# A minibinder along a strand of a Pseudomonas nucleotidyltransferase

A phenylalanine near the start of a helix, just beyond a short strand, was the landmark of this site on a nucleotidyltransferase family protein from Pseudomonas. Every structure and binding outcome described here came from computation, not experiment.

Target sequence: MNHEAQLKALLAQDRVRMQVLRTVRGLELPDCWVAAGFVRSLVWDHLHQRNADAPYHSATDAMTCWPETATAVGVRLGGDDEIEVAAPLGLDDLFSLVVRPTERFRTEKYALFSDRVQSKRWQEIWPELIVVTA

Starting minibinder, 82 residues: GPPVRYIDLVLRFPFLGYTGELPLVLEVDLETGAVRADRDRSEVYLAEEELEESLTPEERAEIDAEGASIIDSLSTIPPPQQ

Modelled complex:
């Protein structure tokens, strides 16, 4: 099963996330995607066999571009009840547990990438993550 | 109080000819499955940082109003059916 099919299967089994997607669809925003930690945490919880109900700390920050390749993944529920996936940088890093900065965050914004990885405490939540540095 | 889980996300959508990003934290009630959006954040950001700096006050107000409207609409998401 390819990574897109695998992601859709994980989403379809997550009743809470599906209800969120139905509610967001009902807002009728044009071309709207649910992205970032919504998708990333689903896949990383699965790959670590974590209980989806387990508490964890999360922080939202403002992003004007995607800091990591695994963050640049959006999902939505279409009018036909089909799950749609947008992954402009692919799904390989996400499913390989790789935290890789995107180009701008590997170069001119590297300090922001490094600070974000520390503040998010991702490797404490998901110990098998592999952080790639420049 | 009841145990909760948090899911962070970004809604990404076109707005005023730009790409808008609304970061949210969703609080999931572990007993019921009900979800609500965290009301501490209401700002929509533009994906293009340079355009963010060029917004007029009127455009900023329109973007903020759209963000507030979205957050109000997501303030309570009913639990999934069993």
């Amino acid at each position: 099963m390819n990574h897109e099919a695998q992601l859709k299967a994980l989403l379809a089994q997550d009743r809470v996330r599906m209800q969120v997607l139905r509610t967001v669809r009902g807002l009728e925003l044009p071309d709207c995607w649910v992205a970032a930690g919504f998708v990333r945490s689903l896949v990383w919880d699965h790959l670590h066999q974590r209980n989806a109900d387990a508490p964890y700390h999360s922080a939202t920050d403002a992003m004007t571009c995607w800091p990591e390749t695994a963050t640049a993944v959006g999902v939505r529920l279409g009018g036909d009840d089909e799950i749609e996936v947008a992954a402009p940088l692919g799904l390989d890093d996400l499913f390989s547990l790789v935290v890789r900065p995107t180009e701008r965050f590997r170069t001119e914004k590297y300090a922001l990438f490094s600070d974000r990885v520390q503040s998010k405490r991702w490797q404490e939540i998901w110990p098998e993550l592999i952080v790639v540095t420049a | 109080g009841p145990p909760v889980r948090y899911i962070d996300l970004v809604l990404r959508f076109p707005f005023l000819g730009y790409t808008g990003e609304l970061p949210l934290v969703l609080e999931v009630d572990l007993e019921t499955g009900a979800v609500r959006a965290d009301r501490d954040r209401s700002e929509v950001y533009l994906a293009e940082e340079e355009l963010e700096e060029s917004l007029t006050p009127e455009e900023r107000a329109e973007i903020d109003a759209e963000g507030a409207s979205i957050i109000d609409s997501l303030s309570t998401i009913p639990p999934p059916q069993q």

The binder's first strand ran past that phenylalanine, F38, and formed backbone hydrogen bonds with target W33, A35 and F38. Each candidate made one replacement in the running best, and only predicted improvements were carried forward.

## The first helix and the paired strand

Predicted affinity for the target improved after E49P, in the binder's first helix. The glutamate had rested against target T64 and formed salt bridges with target R104 and K109, whereas proline kept only the T64 contact. The contacts did not explain the gain, though proline may have stiffened the local backbone. This candidate became the running best.

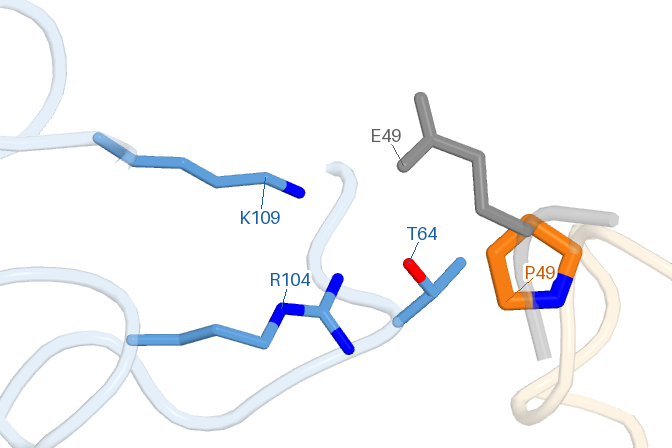
Binder replacement E49P, with the old side chain in gray, the new one in orange and target T64, R104 and K109 in blue. These views use one predicted model apiece and draw its polar contacts as dashes; the text goes by what most predictions agree on, which may be fewer bonds.

As a result of D8N, in the first strand, some predicted affinity was lost. Asparagine preserved the backbone hydrogen bond with target F38 but gave up the aspartate's salt bridges to target R40 and K120. Since the side chains are similar in size, the missing charge was the likely cause.

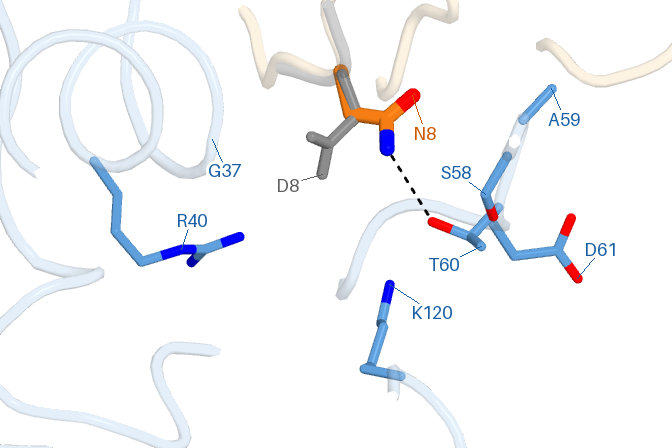
Binder D8N among target residues including R40, S58 and K120.

## The loops and the second strand

With the loop replacement L30E, modelled binding held steady versus the running best. Leucine had leaned on target D53, while glutamate found no lasting partner. Binder R5 picked up a contact with D53 and lost its hydrogen bond to target A52. The leucine's contact appeared dispensable.

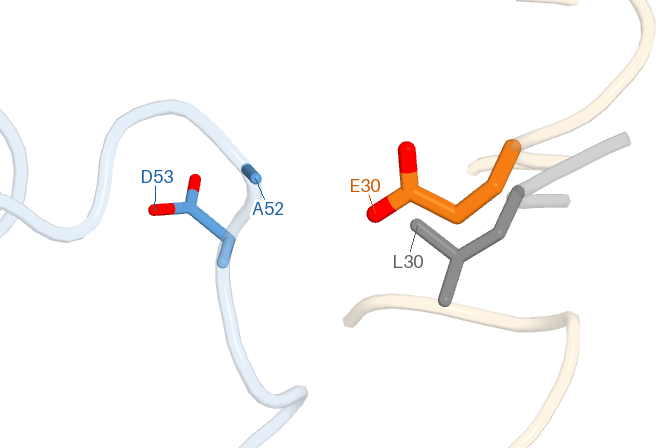
Binder L30E with target A52 and D53.

Computed affinity was reduced after R41M, in another loop. Arginine had only grazed target T60, and methionine settled against it, but binder Y45 lost its contact with target A62. The closer nonpolar contact may have been too little to offset that loss.

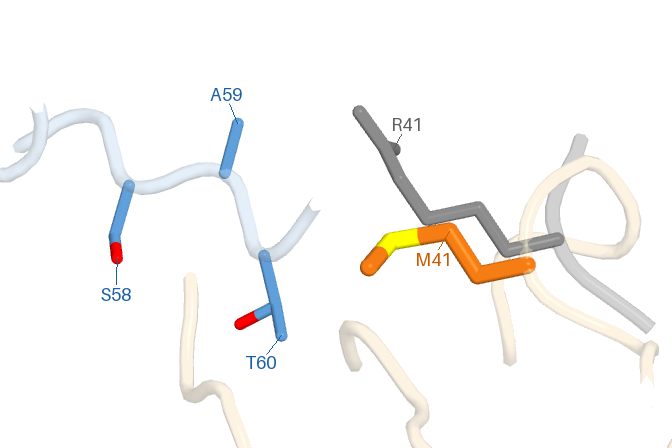
Binder R41M with target S58, A59 and T60.

As a result of P23T, in the second strand, predicted affinity fell. Proline had brushed target D61 and A62, whereas threonine made no stable contact, and binder Q81 lost its backbone hydrogen bond to target R15. Proline's restraint on the backbone may have mattered more than its faint contacts.

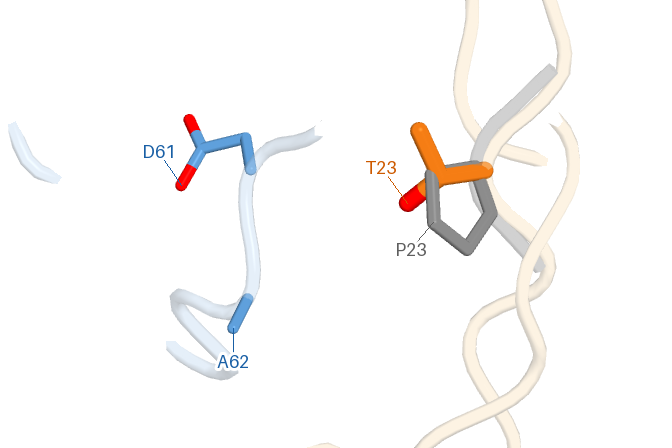
Binder P23T with target D61 and A62.

## The first strand's nonpolar face and the tail

With L9F, modelled binding deteriorated sharply versus the running best. Phenylalanine lay against target V34 and F38 just as leucine had, but binder V35 parted from target V20, and binder R5 lost its hydrogen bond to target A52. The larger ring probably fitted this space poorly and disturbed the surrounding interface.

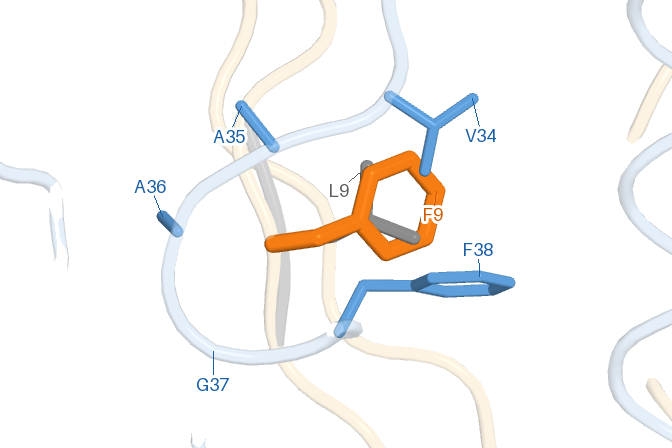
Binder L9F with the target segment from V34 to F38.

Expected affinity was essentially unchanged after F13V, farther along the same strand. Valine retained the phenylalanine's contact with target C32 and added target L29, while binder P49 and Q81 lost their links to target T64 and R15, respectively. An aromatic ring seemed unnecessary on this nonpolar patch.

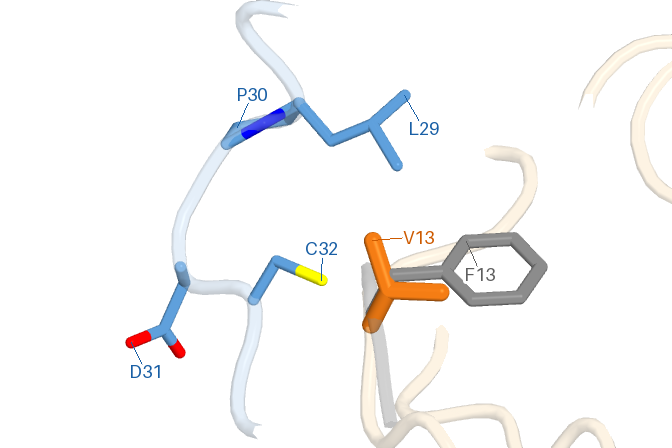
Binder F13V with target L29, P30, D31 and C32.

As a result of Q82M, at the binder's C-terminus, predicted affinity was neither gained nor lost. Glutamine had scarcely reached target R15, and methionine had no steady partner. Elsewhere, binder Y6 met target Y56 and binder P80 met target Q19, while binder D8 lost its salt bridge to target R40.

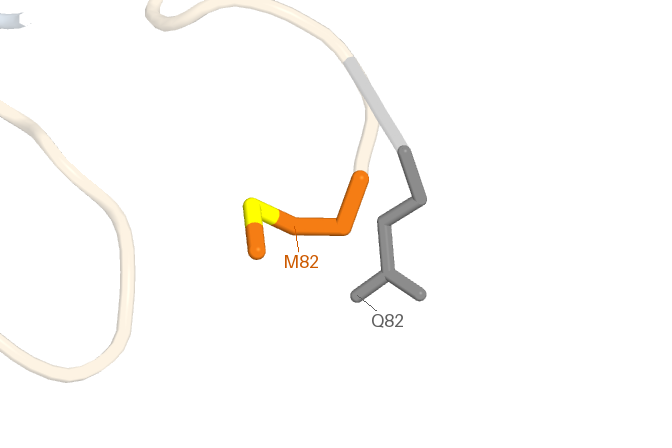
Binder Q82M, with the old binder laid onto the new pose.

## The flanking loops and the strands beside them

With L30F, computed binding deteriorated versus the running best. The ring touched target D53 as leucine had, and binder P80 gained a contact with target Q19, so the contacts offered no clear explanation. Because glutamate had been tolerated here, aromatic bulk was a plausible cause.

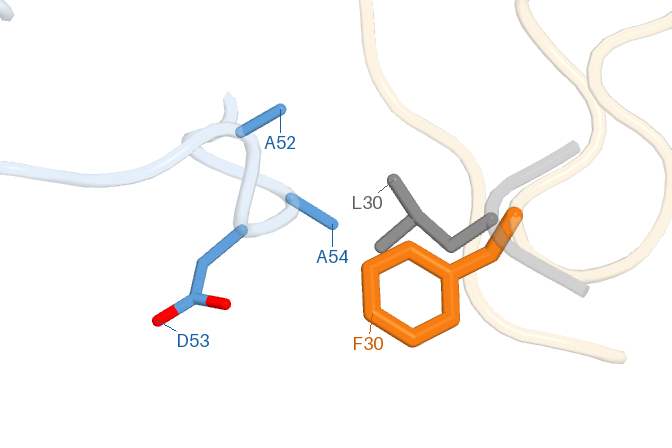
Binder L30F with target A52, D53 and A54.

Predicted affinity was reduced after A47N, in the loop before the first helix. Alanine had lightly touched target T64, and asparagine did no more than skim T64 and C65. Binder P49 left target T64, and binder Q81 lost its hydrogen bond to target R15. The new amide apparently found no partner to compensate.

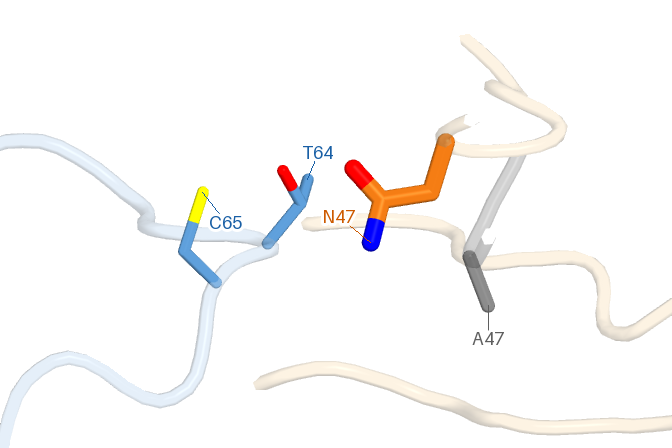
Binder A47N with target T64 and C65.

As a result of D8Q, much predicted affinity was lost. The binder shifted, and position 8 exchanged its backbone bond with target F38 and salt bridges to R40 and K120 for a backbone bond with target A35 and contact with A36. Binder V10 lost its own bond to A35, and binder L9 left F38, although binder I7 gained contacts. Both amides tried here removed the charge, and glutamine's extra length may also have upset the strand pairing.

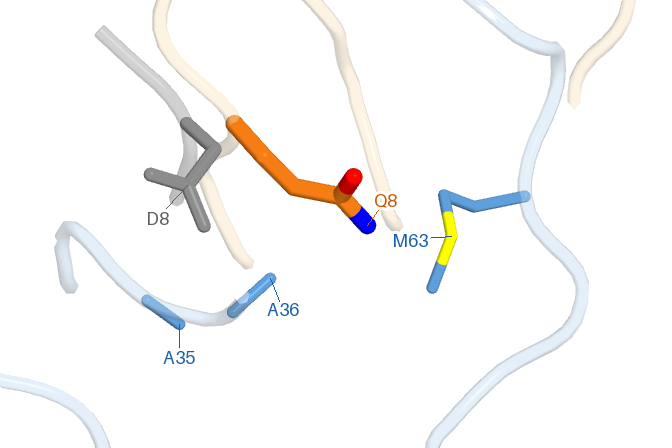
Binder D8Q with target A35, A36 and M63, the old binder laid onto the new pose.

With P23K, modelled binding fell far below that of the running best. Where proline had made only glancing contact, lysine hydrogen-bonded to the backbone of target D61 and lay along D61 and M63. Further hydrogen bonds appeared nearby, but binder Y45 and P49 came away from target A62 and T64, respectively. As with threonine, the result suggested that proline's shape was important, even when its substitute made closer contacts.

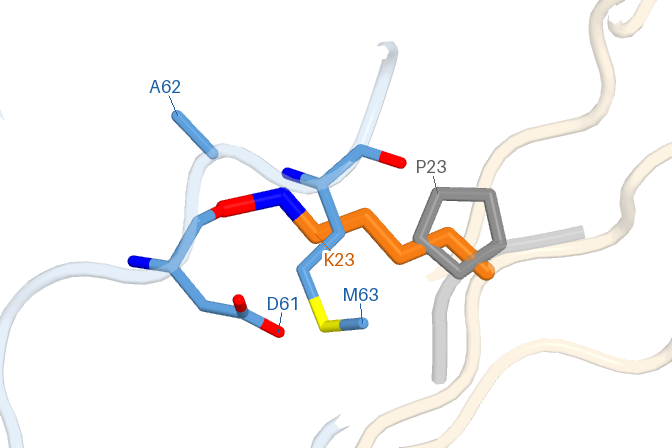
Binder P23K with target D61, A62 and M63.

Computed affinity stayed about the same after A47I. In place of alanine's light touch on target T64, isoleucine formed a backbone hydrogen bond with target C65, and binder E48 gained a salt bridge to target R104. Losses elsewhere, including the bridge from binder D8 to target K120, may have cancelled these gains. Size alone therefore seemed unlikely to explain the earlier asparagine result.

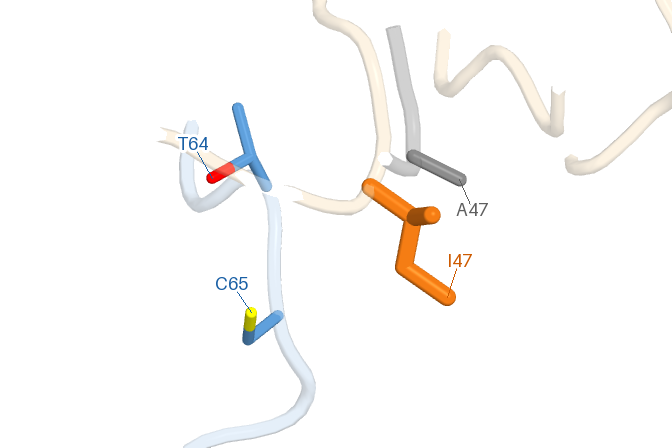
Binder A47I with target T64 and C65.

As a result of R12H, in the first strand, predicted affinity dropped steeply. Histidine kept the arginine's backbone bond with target W33 and its contact with target W66. Other binder residues gained contacts around target A59 to A62, while binder Y45 and P49 lost theirs with A62 and T64. These exchanges did not readily explain so large a drop, but a long, cationic side chain may have suited the W66 ring better.

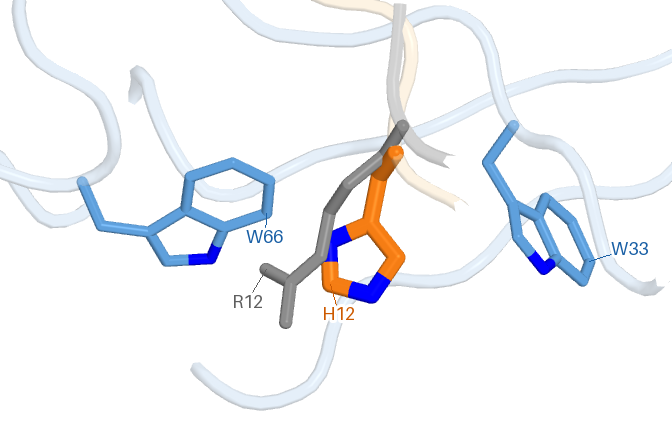
Binder R12H with target W33 and W66.

## The rim of the site and the paired strand

With I77P, in the loop after the second helix, modelled binding held level with the running best. Isoleucine had rested on target Q19 and T23, and proline kept neither contact. Binder D8 also lost its salt bridges, but binder R5 and I7 gained contacts with target V16, which perhaps compensated.

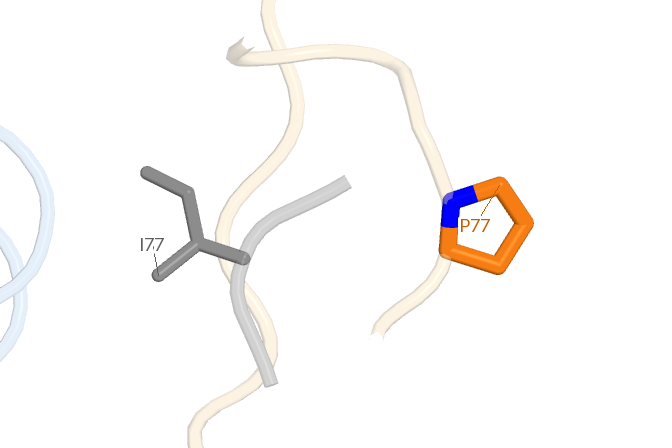
Binder I77P, with the old binder laid onto the new pose.

Predicted affinity improved after P14R, at the end of the first strand. Arginine kept the proline's contacts with target P30 and D31 and added a backbone hydrogen bond with P30, while binder P80 reached target Q19. Proline lacks a backbone NH, so supplying one probably extended the strand pairing. This candidate, which also carried E49P, became the running best.

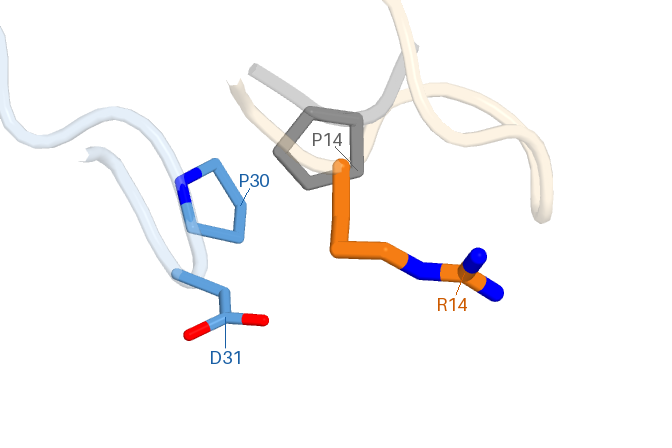
Binder P14R with target P30 and D31.

As a result of E21K, in the second strand, expected affinity neither rose nor fell appreciably. Glutamate had hardly reached target T64 and W66, whereas lysine lay against both and hydrogen-bonded to the T64 backbone. Binder R5 lost its bond to target A52, possibly offsetting the closer fit.

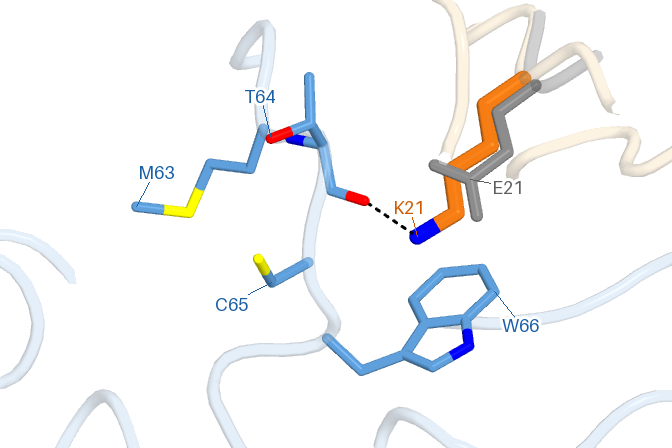
Binder E21K with target M63, T64, C65 and W66.

With L9N, computed binding deteriorated greatly versus the running best. Leucine had nestled against target V34 and F38, but this candidate could not be placed reliably, so its contacts remained uncertain. Together with L9F, it suggested that this position needed both nonpolar character and a leucine-like shape.

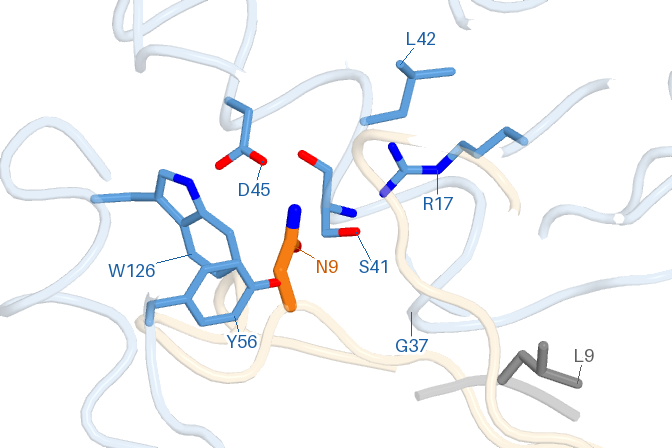
Binder L9N laid onto the earlier design's pose, with target residues including R17, G37, S41 and Y56.

## What the target wants from a binder

The best design overall carried E49P and P14R. It was predicted to bind better than the starting design, and its interface was modelled with confidence.

Final sequence: GPPVRYIDLVLRFRFLGYTGELPLVLEVDLETGAVRADRDRSEVYLAEPELEESLTPEERAEIDAEGASIIDSLSTIPPPQQ

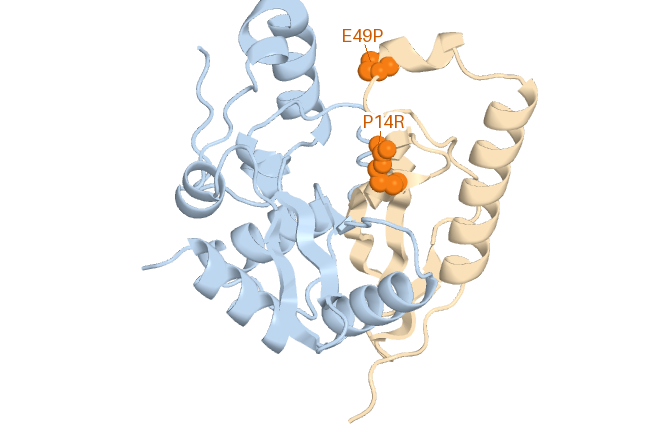
The final complex, with the target in pale blue, the binder in pale orange and the side chains changed by E49P and P14R as orange spheres.

The predictions favored a binder strand whose positions 8, 10, 12 and 14 made backbone hydrogen bonds with target F38, A35, W33 and P30, respectively. Along that strand they preferred a short, acidic aspartate at 8 near target R40, leucine at 9 against target V34 and F38, and arginine at 12 beside target W66. Arginine was preferred to proline at 14, probably for its backbone NH, while either phenylalanine or valine served at 13. Away from the strand, proline was favored at binder positions 23 and 49. Binder L11, L26, V28, V35, I70 and L74 covered the target surface from V16 to L29, although no replacement tested them.

The predictions disfavored neutral amides at binder position 8, an aromatic ring or polar amide at 9, histidine at 12, and threonine or lysine at 23, as well as L30F, R41M and A47N. Closer side-chain contacts at the margins did not by themselves raise predicted affinity, so the models favored preserving the fit of the paired strand and extending its backbone bonding.